A phenylalanine on a strand of RelE, a bacterial mRNA interferase, marked the site of this nanobody series. Beside it lay a helical face that mixed leucines and isoleucines with lysines and glutamates.

The RelE sequence was: MSGKKSGSEGVYTLKFLGKALQDLKKIDFPFQKIIKEKLLILAENPDILKNNITRLSGTDEDYFRLRVGNYRVVFEKKDEQLLILVIRIGHRREVYR

The starting nanobody was: EVQLVESGGGLVQPGRSLTLSCAASGFAVSTRLMGWYRQAPGKQRELVAAILLDELAYADSVKGRFTISRDNAKNSIYLQMNSLRPEDTALYYCAKLELPGVVDGIVIIRKYWGQGTQVTVSS

Here is the predicted structure of the unmutated complex.
């Protein structure tokens, strides 16, 4: 009966830019928890959240926006590095790009 | 101590159904991110269904056929698997997923799971 296992074999490493981490810390704790858990799912299997993800156009980069309730998470998906880089987190009423 | 015990696997014919069960101890399933992973032979373990509070989410390969659910009184989660296909053959794991912290911007992910329960779909 195994109850604990350290480490991760998720598809992607999940990283916050400093500004995104600051964004997250300003959000009330219940919503912080929900956002973090959705990002964990995203890193483990993005297909599960695909209906909540919009590709952002206008650049050569793979930039995306994840909807989490009233919040939006802007992230870059770097497939060569297996990295999801969280760039910004904000309320839907805030302007990004 | 976190413990997860999967059960309910077996050998079934295509098109049939199975219900997998996961009994948890050491924490309450009602407030945690829980999921079902599967690992087919020679493949990586993949998350196929997740439940967080009242939200349910599924990978496309199982959407419409599999249903994750929770029974808080029994501290258990379930995976109802309908219309089973040979490609669903895998070892199925119940998992608790945590994000204990962030170090130098990198998210630390912690997963707990049990020994798994085998599902084999074959003629």
């Amino acid at each position: 009966m195994s109850g604990k296992k350290s480490g991760s074999e998720g598809v992607y490493t999940l990283k916050f830019l400093g500004k995104a981490l600051q964004d997250l810390k300003k959000i009330d704790f219940p919503f912080q928890k929900i956002i973090k858990e959705k990002l964990l799912i995203l890193a483990e299997n993005p297909d599960i959240l695909k209906n909540n993800i919009t590709r952002l156009s206008g650049t050569d980069e793979d930039y995306f926006r994840l909807r989490v309730g009233n919040y939006r998470v802007v992230f870059e998906k770097k497939d060569e590095q297996l990295l999801i880089l969280v760039i910004r987190i904000g309320h839907r009423r805030e302007v990004y790009r | 101590e976190v413990q997860l015990v999967e059960s309910g696997g077996g050998l079934v014919q295509p098109g049939r159904s199975l219900t997998l069960s996961c009994a948890a101890s050491g924490f309450a399933v009602s407030t945690r991110l829980m999921g079902w992973y599967r690992q087919a032979p020679g493949k990586q373990r993949e998350l196929v269904a997740a439940i967080l509070l009242d939200e349910l989410a599924y990978a496309d390969s199982v959407k419409g056929r599999f249903t994750i659910s929770r029974d808080n009184a029994k501290n258990s989660i379930y995976l109802q698997m309908n219309s089973l296909r040979p490609e669903d053959t895998a070892l199925y794991y119940c998992a608790k997923l945590e994000l204990p912290g962030v170090v130098d911007g990198i998210v630390i992910i912690r997963k707990y799971w049990g020994q798994g329960t085998q599902v084999t779909v074959s003629s």

Nothing was measured in the lab: the structures were predicted, and each effect was judged from the computed interface. Numbering ran sequentially along each chain, without an antibody scheme.

In the starting model, the nanobody's CDR3 ran along the strand carrying RelE Phe16, while CDR1, CDR2 and several framework residues met the helical face. Each design made one swap in the working design, meaning the best nanobody up to that point. Residues below belong to the nanobody unless marked as RelE's or the target's.

The first design carried Lys111Asn in CDR3, where the lysine had rested against RelE Glu44 and formed a salt bridge with it. Predicted affinity decreased sharply, and the swap was dropped. The nanobody could no longer be placed with confidence. Asparagine is short and neutral, so the loss of the charge pair was the likely cause.

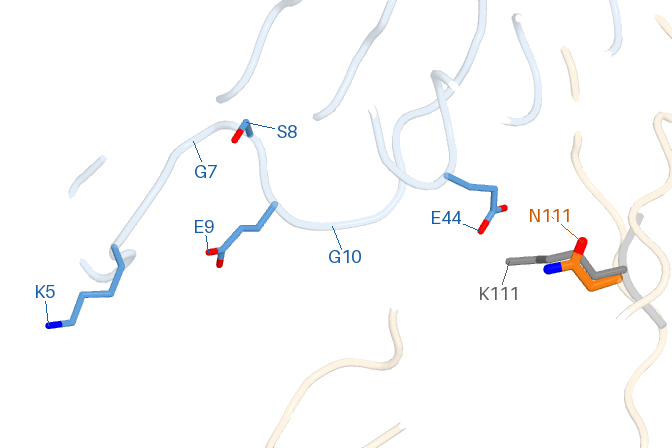
Lys111Asn is shown near RelE Glu9 and Glu44, with the old side chain in gray, the new one in orange and target residues in blue. Throughout, dashed lines are the polar contacts of just the one model drawn; the text counts only contacts that most of the models share.

Val102Trp enlarged a CDR3 residue that had touched RelE Phe16. Predicted affinity was about the same, so valine stayed. The tryptophan lay against target Leu21 and Lys36 instead, and the nanobody's Lys111 gained a hydrogen bond to the backbone of target Glu9. The position seemed to have room for a large ring, with the new contacts roughly making up for the old.

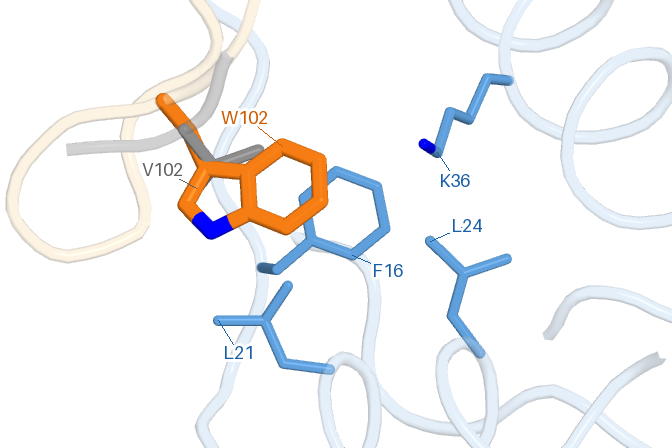
Val102Trp is shown with RelE Phe16, Leu21, Leu24 and Lys36.

Further along CDR3, Ile109Phe replaced an isoleucine that had sat against RelE Leu40. This design had a far lower predicted affinity and was set aside. It gave no reliable arrangement from which to read new contacts. Both side chains are hydrophobic, which suggested a problem of shape: the rigid ring may not have fitted where the branched chain did.

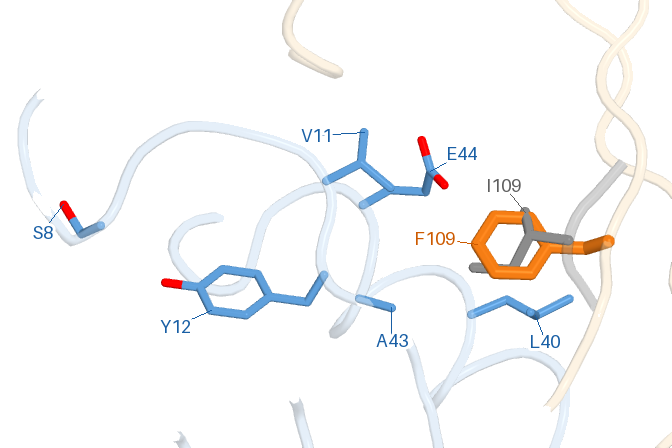
Ile109Phe appears among target residues including Tyr12, Leu40, Ala43 and Glu44.

Leu99Lys put a positive charge on a CDR3 position that had contacted RelE Lys36. A large decrease in predicted affinity followed, and leucine was retained. The modelled complex was too uncertain to interpret. A leucine can lie along the hydrocarbon stem of a lysine, whereas a second lysine would probably bring repulsion and a charge that is costly to shield from water.

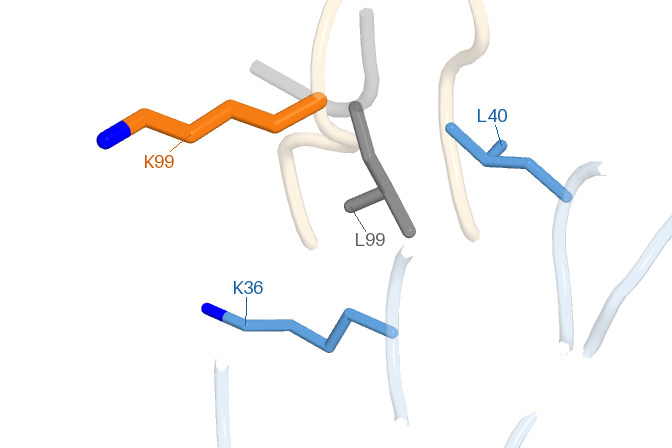
Leu99Lys is drawn beside RelE Lys36 and Leu40.

Tyr112His, at the end of CDR3, changed a residue with no consistent contact to the target. Predicted affinity was essentially unchanged, as was the working design. Histidine found no lasting partner either, as expected of a position outside the interface.

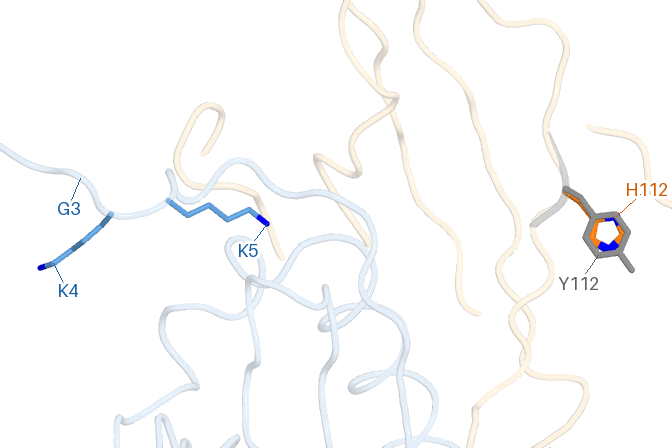
Tyr112His is shown with target Gly3, Lys4 and Lys5.

In Ile106Gln, a polar amide replaced the CDR3 isoleucine that had leaned on RelE Lys15. Predicted affinity was lower, and the swap was not kept. The model could not settle on a placement for this nanobody. Isoleucine may have helped both by covering the lysine's stem and by favoring an extended backbone, as beta-branched residues tend to do.

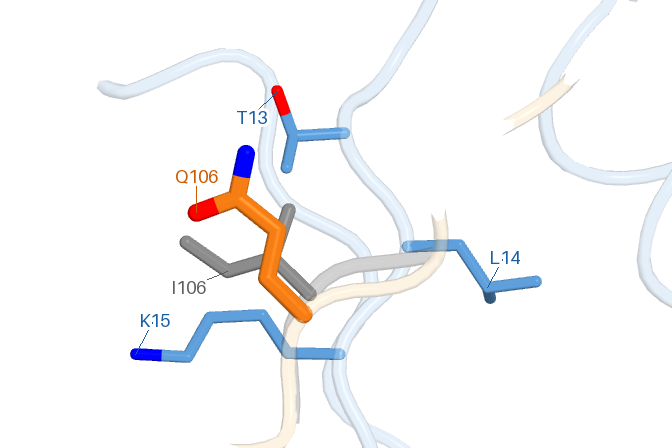
Ile106Gln appears alongside RelE Thr13, Leu14 and Lys15.

Leu99Phe returned to the CDR3 leucine that touched RelE Lys36, this time with an aromatic side chain. Predicted affinity increased, and this became the working design. The ring kept the contact with target Lys36 and also reached target Phe16 and Leu40. Elsewhere, Leu47 came against RelE Glu44 and Val102 against RelE Leu21. A larger nonpolar group apparently filled the space between the target's strand and helix more fully, a setting that would also explain the poor showing of lysine.

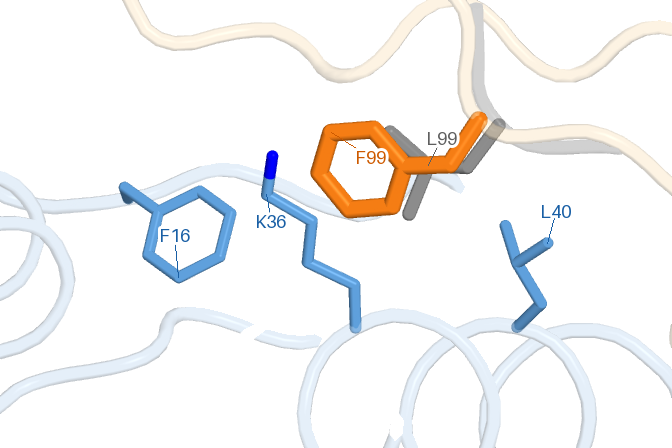
Leu99Phe is shown with RelE Phe16, Lys36 and Leu40.

With Phe99 in place, Ala57Phe changed a CDR2 alanine that had only grazed RelE Ile48 and Leu49. The design had a higher predicted affinity, and the swap was carried forward. The phenylalanine pressed against target Lys38, Ile41, Ile48 and Leu49, while Ala50 lost its contact with target Ile41. The ring probably covered a largely hydrophobic patch that a methyl group had been too small to use.

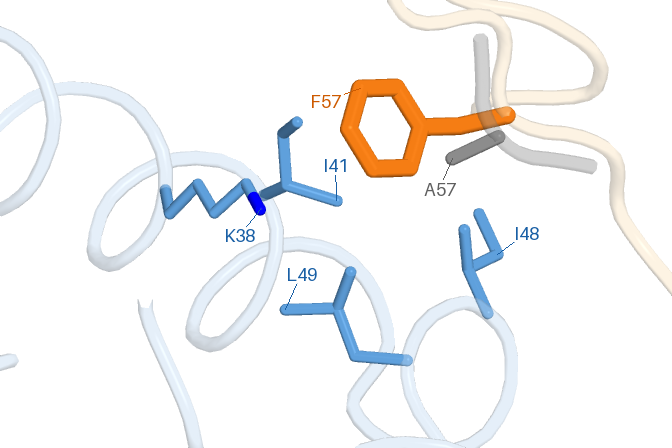
Ala57Phe is drawn with target Lys38, Ile41, Ile48 and Leu49.

Val107Lys altered a CDR3 valine that had shared a backbone hydrogen bond with RelE Leu14 and nestled against target Leu14 and Phe16. Predicted affinity fell steeply, so the working design kept valine. The lysine merely brushed target Thr13 and Leu14, and the backbone bond was gone. Leu47 gained a backbone hydrogen bond to RelE Asn45 and Lys111 a contact with RelE Glu44, evidently too little to compensate. A long, charged side chain in this nonpolar spot likely disrupted the pairing with the strand.

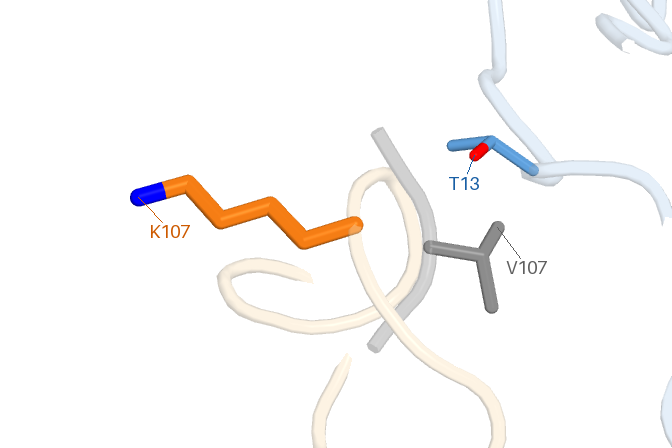
Val107Lys is shown near RelE Thr13, with the old binder laid onto the new pose.

Glu55Asp shortened the CDR2 acid that formed a salt bridge with RelE Lys38. Predicted affinity decreased, and glutamate stayed. Aspartate still made the salt bridge, although Leu47 lost its contact with target Glu44. The contacts did not clearly explain the result; the shorter side chain may have held the bridge at some cost to the fit elsewhere.

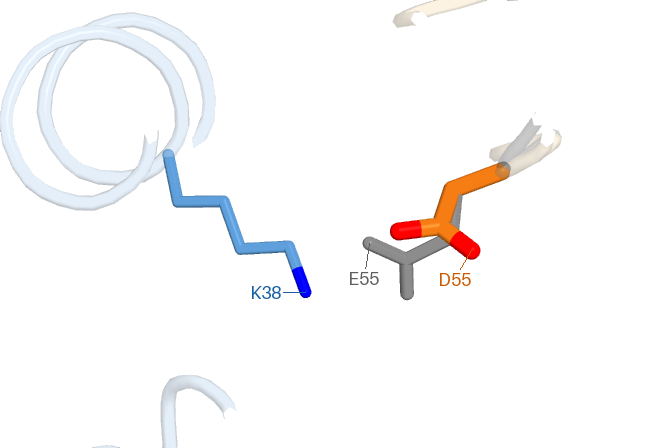
Glu55Asp appears next to RelE Lys38.

Phe99Asp placed a small acid where the CDR3 ring had met RelE Phe16, Lys36 and Leu40. Predicted affinity was much lower than for the working design, which kept Phe99. Aspartate made no stable contact, even with the target lysine nearby. Tyr37 and Leu47 both lost their close packing with RelE Glu44, while Leu47 gained a backbone hydrogen bond to RelE Asn45. With either charge disfavored and phenylalanine preferred to leucine, position 99 seemed to need hydrophobic bulk.

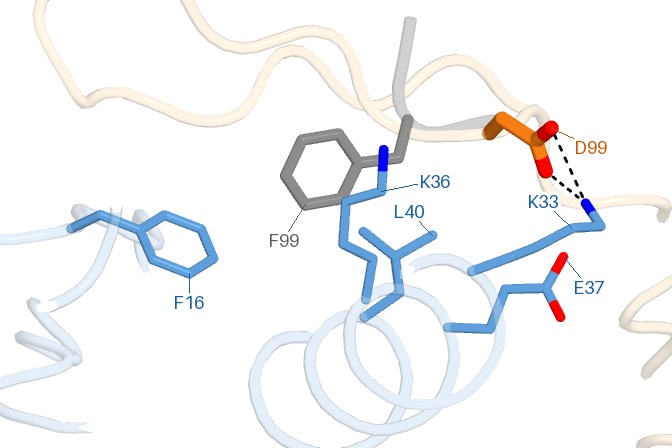
Phe99Asp is shown with target Phe16, Lys33, Lys36, Glu37 and Leu40.

Gly105Ala added a methyl group to the CDR3 glycine whose backbone was hydrogen-bonded to that of RelE Phe16. The swap greatly decreased predicted affinity and was discarded. The backbone bond survived, and the loss of the contact between Leu47 and target Glu44 hardly explained so large an effect. The loop may have needed a backbone shape or close approach that only glycine readily allows.

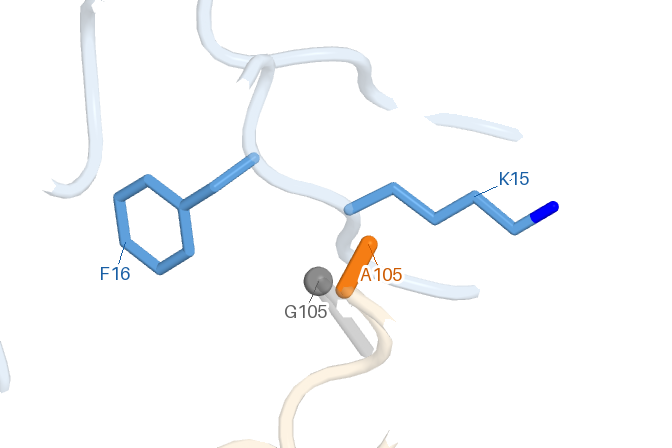
Gly105Ala is drawn beside RelE Lys15 and Phe16.

In CDR1, Thr31Ser removed a methyl group from a residue that made a backbone hydrogen bond to RelE Lys33. Predicted affinity held level, and threonine was kept. Serine made the same bond, presumably because an interaction through the main chain depended little on the side chain.

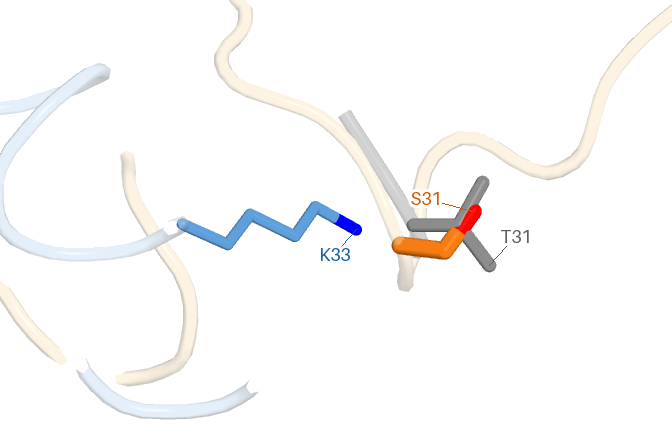
Thr31Ser is shown with RelE Lys33.

Leu97Asp changed a CDR3 leucine that, in the working design, lay only lightly against RelE Leu40 and Glu44. Predicted affinity came out far lower, and the swap went no further. Aspartate still skimmed target Leu40, but Tyr37 lost its hydrogen bond to target Glu44. A carboxylate near both a hydrophobic residue and another acid was probably unfavorable, however little direct contact the leucine had made.

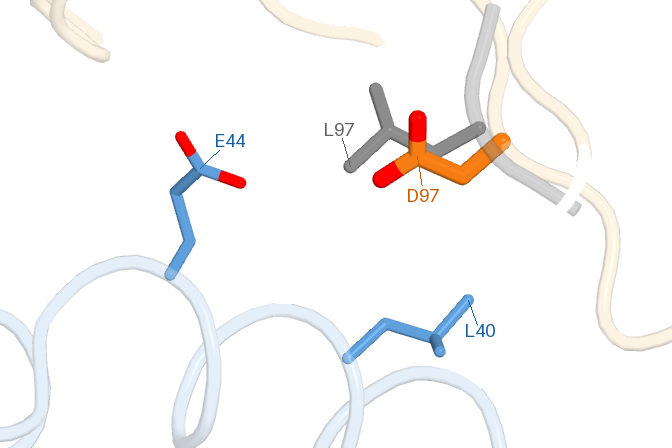
Leu97Asp appears with target Leu40 and Glu44.

Leu53Arg introduced a long, basic side chain at a CDR2 position in contact with RelE Ile34. There was no appreciable change in predicted affinity, and leucine remained. Arginine preserved that contact and formed a salt bridge with target Glu37, but it also came close to target Lys33. The attraction and repulsion may have roughly cancelled.

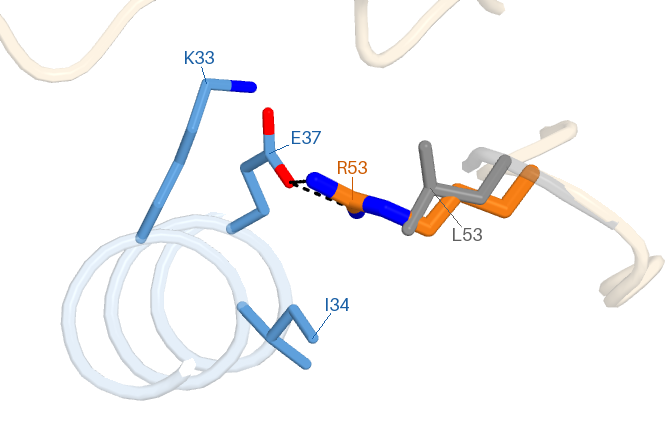
Leu53Arg is shown with RelE Lys33, Ile34 and Glu37.

Next door in CDR2, Leu52Glu replaced a leucine that had rested on RelE Glu37. Predicted affinity decreased by a wide margin, leaving the working design as it was. The glutamate reached target Lys38 for a salt bridge but still lay against the like-charged Glu37. Other contacts shifted too: Asp60 approached target Asp47 and Lys50, Leu47 gained a backbone hydrogen bond to target Asn45, and Arg32 moved away from target Lys33. Repulsion between acids likely outweighed the new bridge.

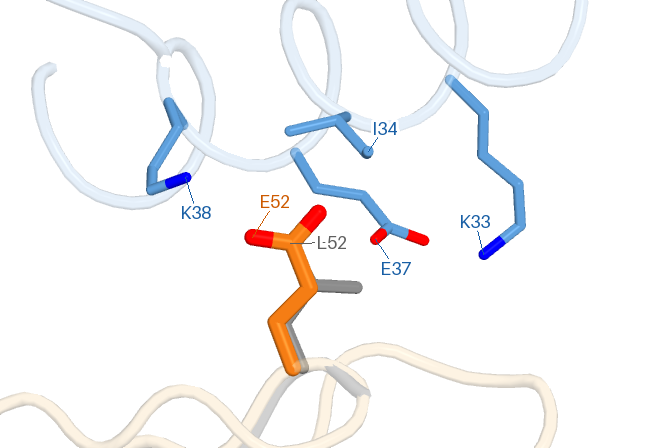
Leu52Glu is drawn with RelE Lys33, Ile34, Glu37 and Lys38.

Arg32Ser exchanged a CDR1 arginine, which had sat close to RelE Lys33, for a small neutral residue. Predicted affinity was higher, and Ser32 joined Phe57 and Phe99 in the working design. Serine had no persistent contact with the target, while Leu97 now settled against RelE Leu40. The gain plausibly came from relieving repulsion between two positive charges.

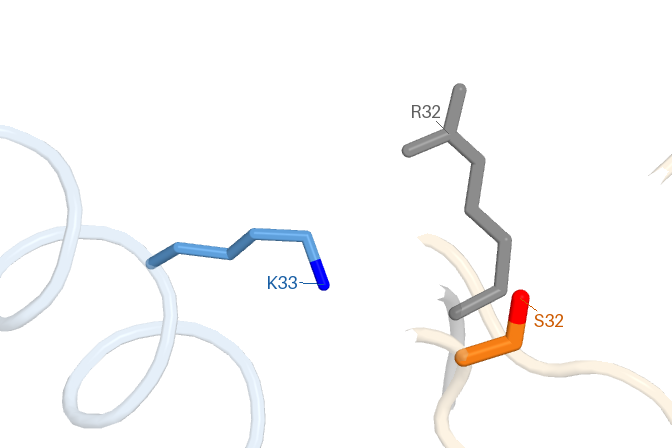
Arg32Ser appears near RelE Lys33.

Leu52Val put a shorter hydrophobic residue in place of the CDR2 leucine that lay against RelE Glu37. Predicted affinity decreased, and the swap was not adopted. Valine still touched that glutamate, but Leu97 lost its contact with target Leu40. Taken with Leu52Glu, this suggested that the position favored an uncharged side chain with the reach and shape of leucine.

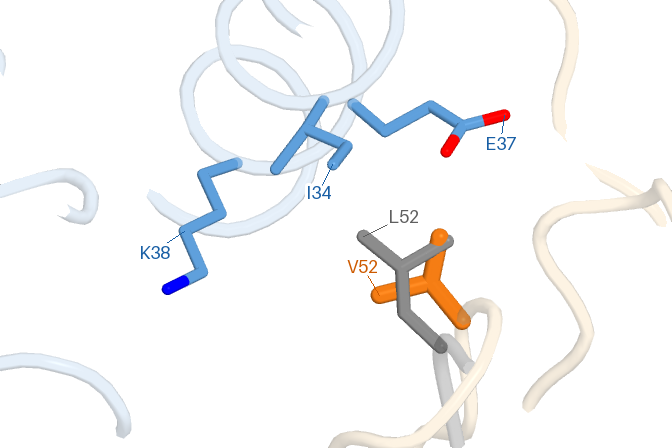
Leu52Val is shown with target Ile34, Glu37 and Lys38.

The best design overall combined Arg32Ser, Ala57Phe and Leu99Phe. Its predicted affinity was far higher than that of the starting nanobody, and its interface was modelled with confidence.

Its sequence was: EVQLVESGGGLVQPGRSLTLSCAASGFAVSTSLMGWYRQAPGKQRELVAAILLDELFYADSVKGRFTISRDNAKNSIYLQMNSLRPEDTALYYCAKLEFPGVVDGIVIIRKYWGQGTQVTVSS

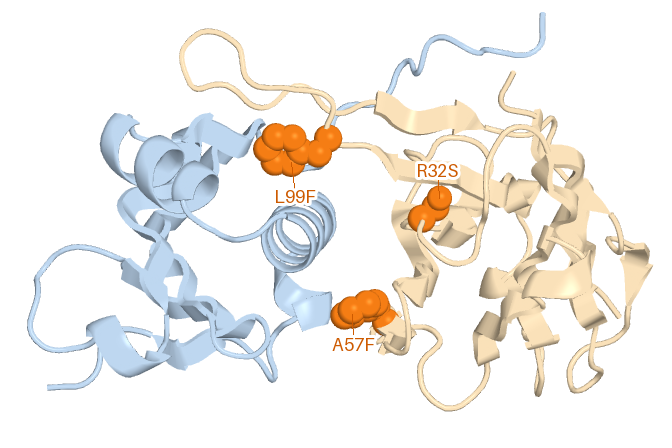
The whole final complex is shown with RelE in pale blue, the nanobody in pale orange and the side chains that differ from the start as orange spheres.

Along the RelE strand from Leu14 to Phe16, the predictions favored a CDR3 paired backbone to backbone, with glycine at 105 and the beta-branched, nonpolar Ile106 and Val107. They favored aromatic bulk in two places: Phe99 against target Phe16, Lys36 and Leu40, and Phe57 over target Lys38, Ile41, Ile48 and Leu49. Size had to suit each position, since isoleucine was preferred to phenylalanine at 109 and leucine to valine at 52.

Around these nonpolar contacts, the predictions favored long, oppositely charged partners, Lys111 for RelE Glu44 and Glu55 for RelE Lys38, along with a small neutral residue at 32 near RelE Lys33. Nanobody positions 31, 53, 102 and 112 tolerated the swaps tried without benefiting from them. The changes to avoid, by these predictions, were charges at 52, 97, 99 or 107, a polar residue at 106, a side chain at 105, and shortening of the salt-bridging residues at 55 and 111.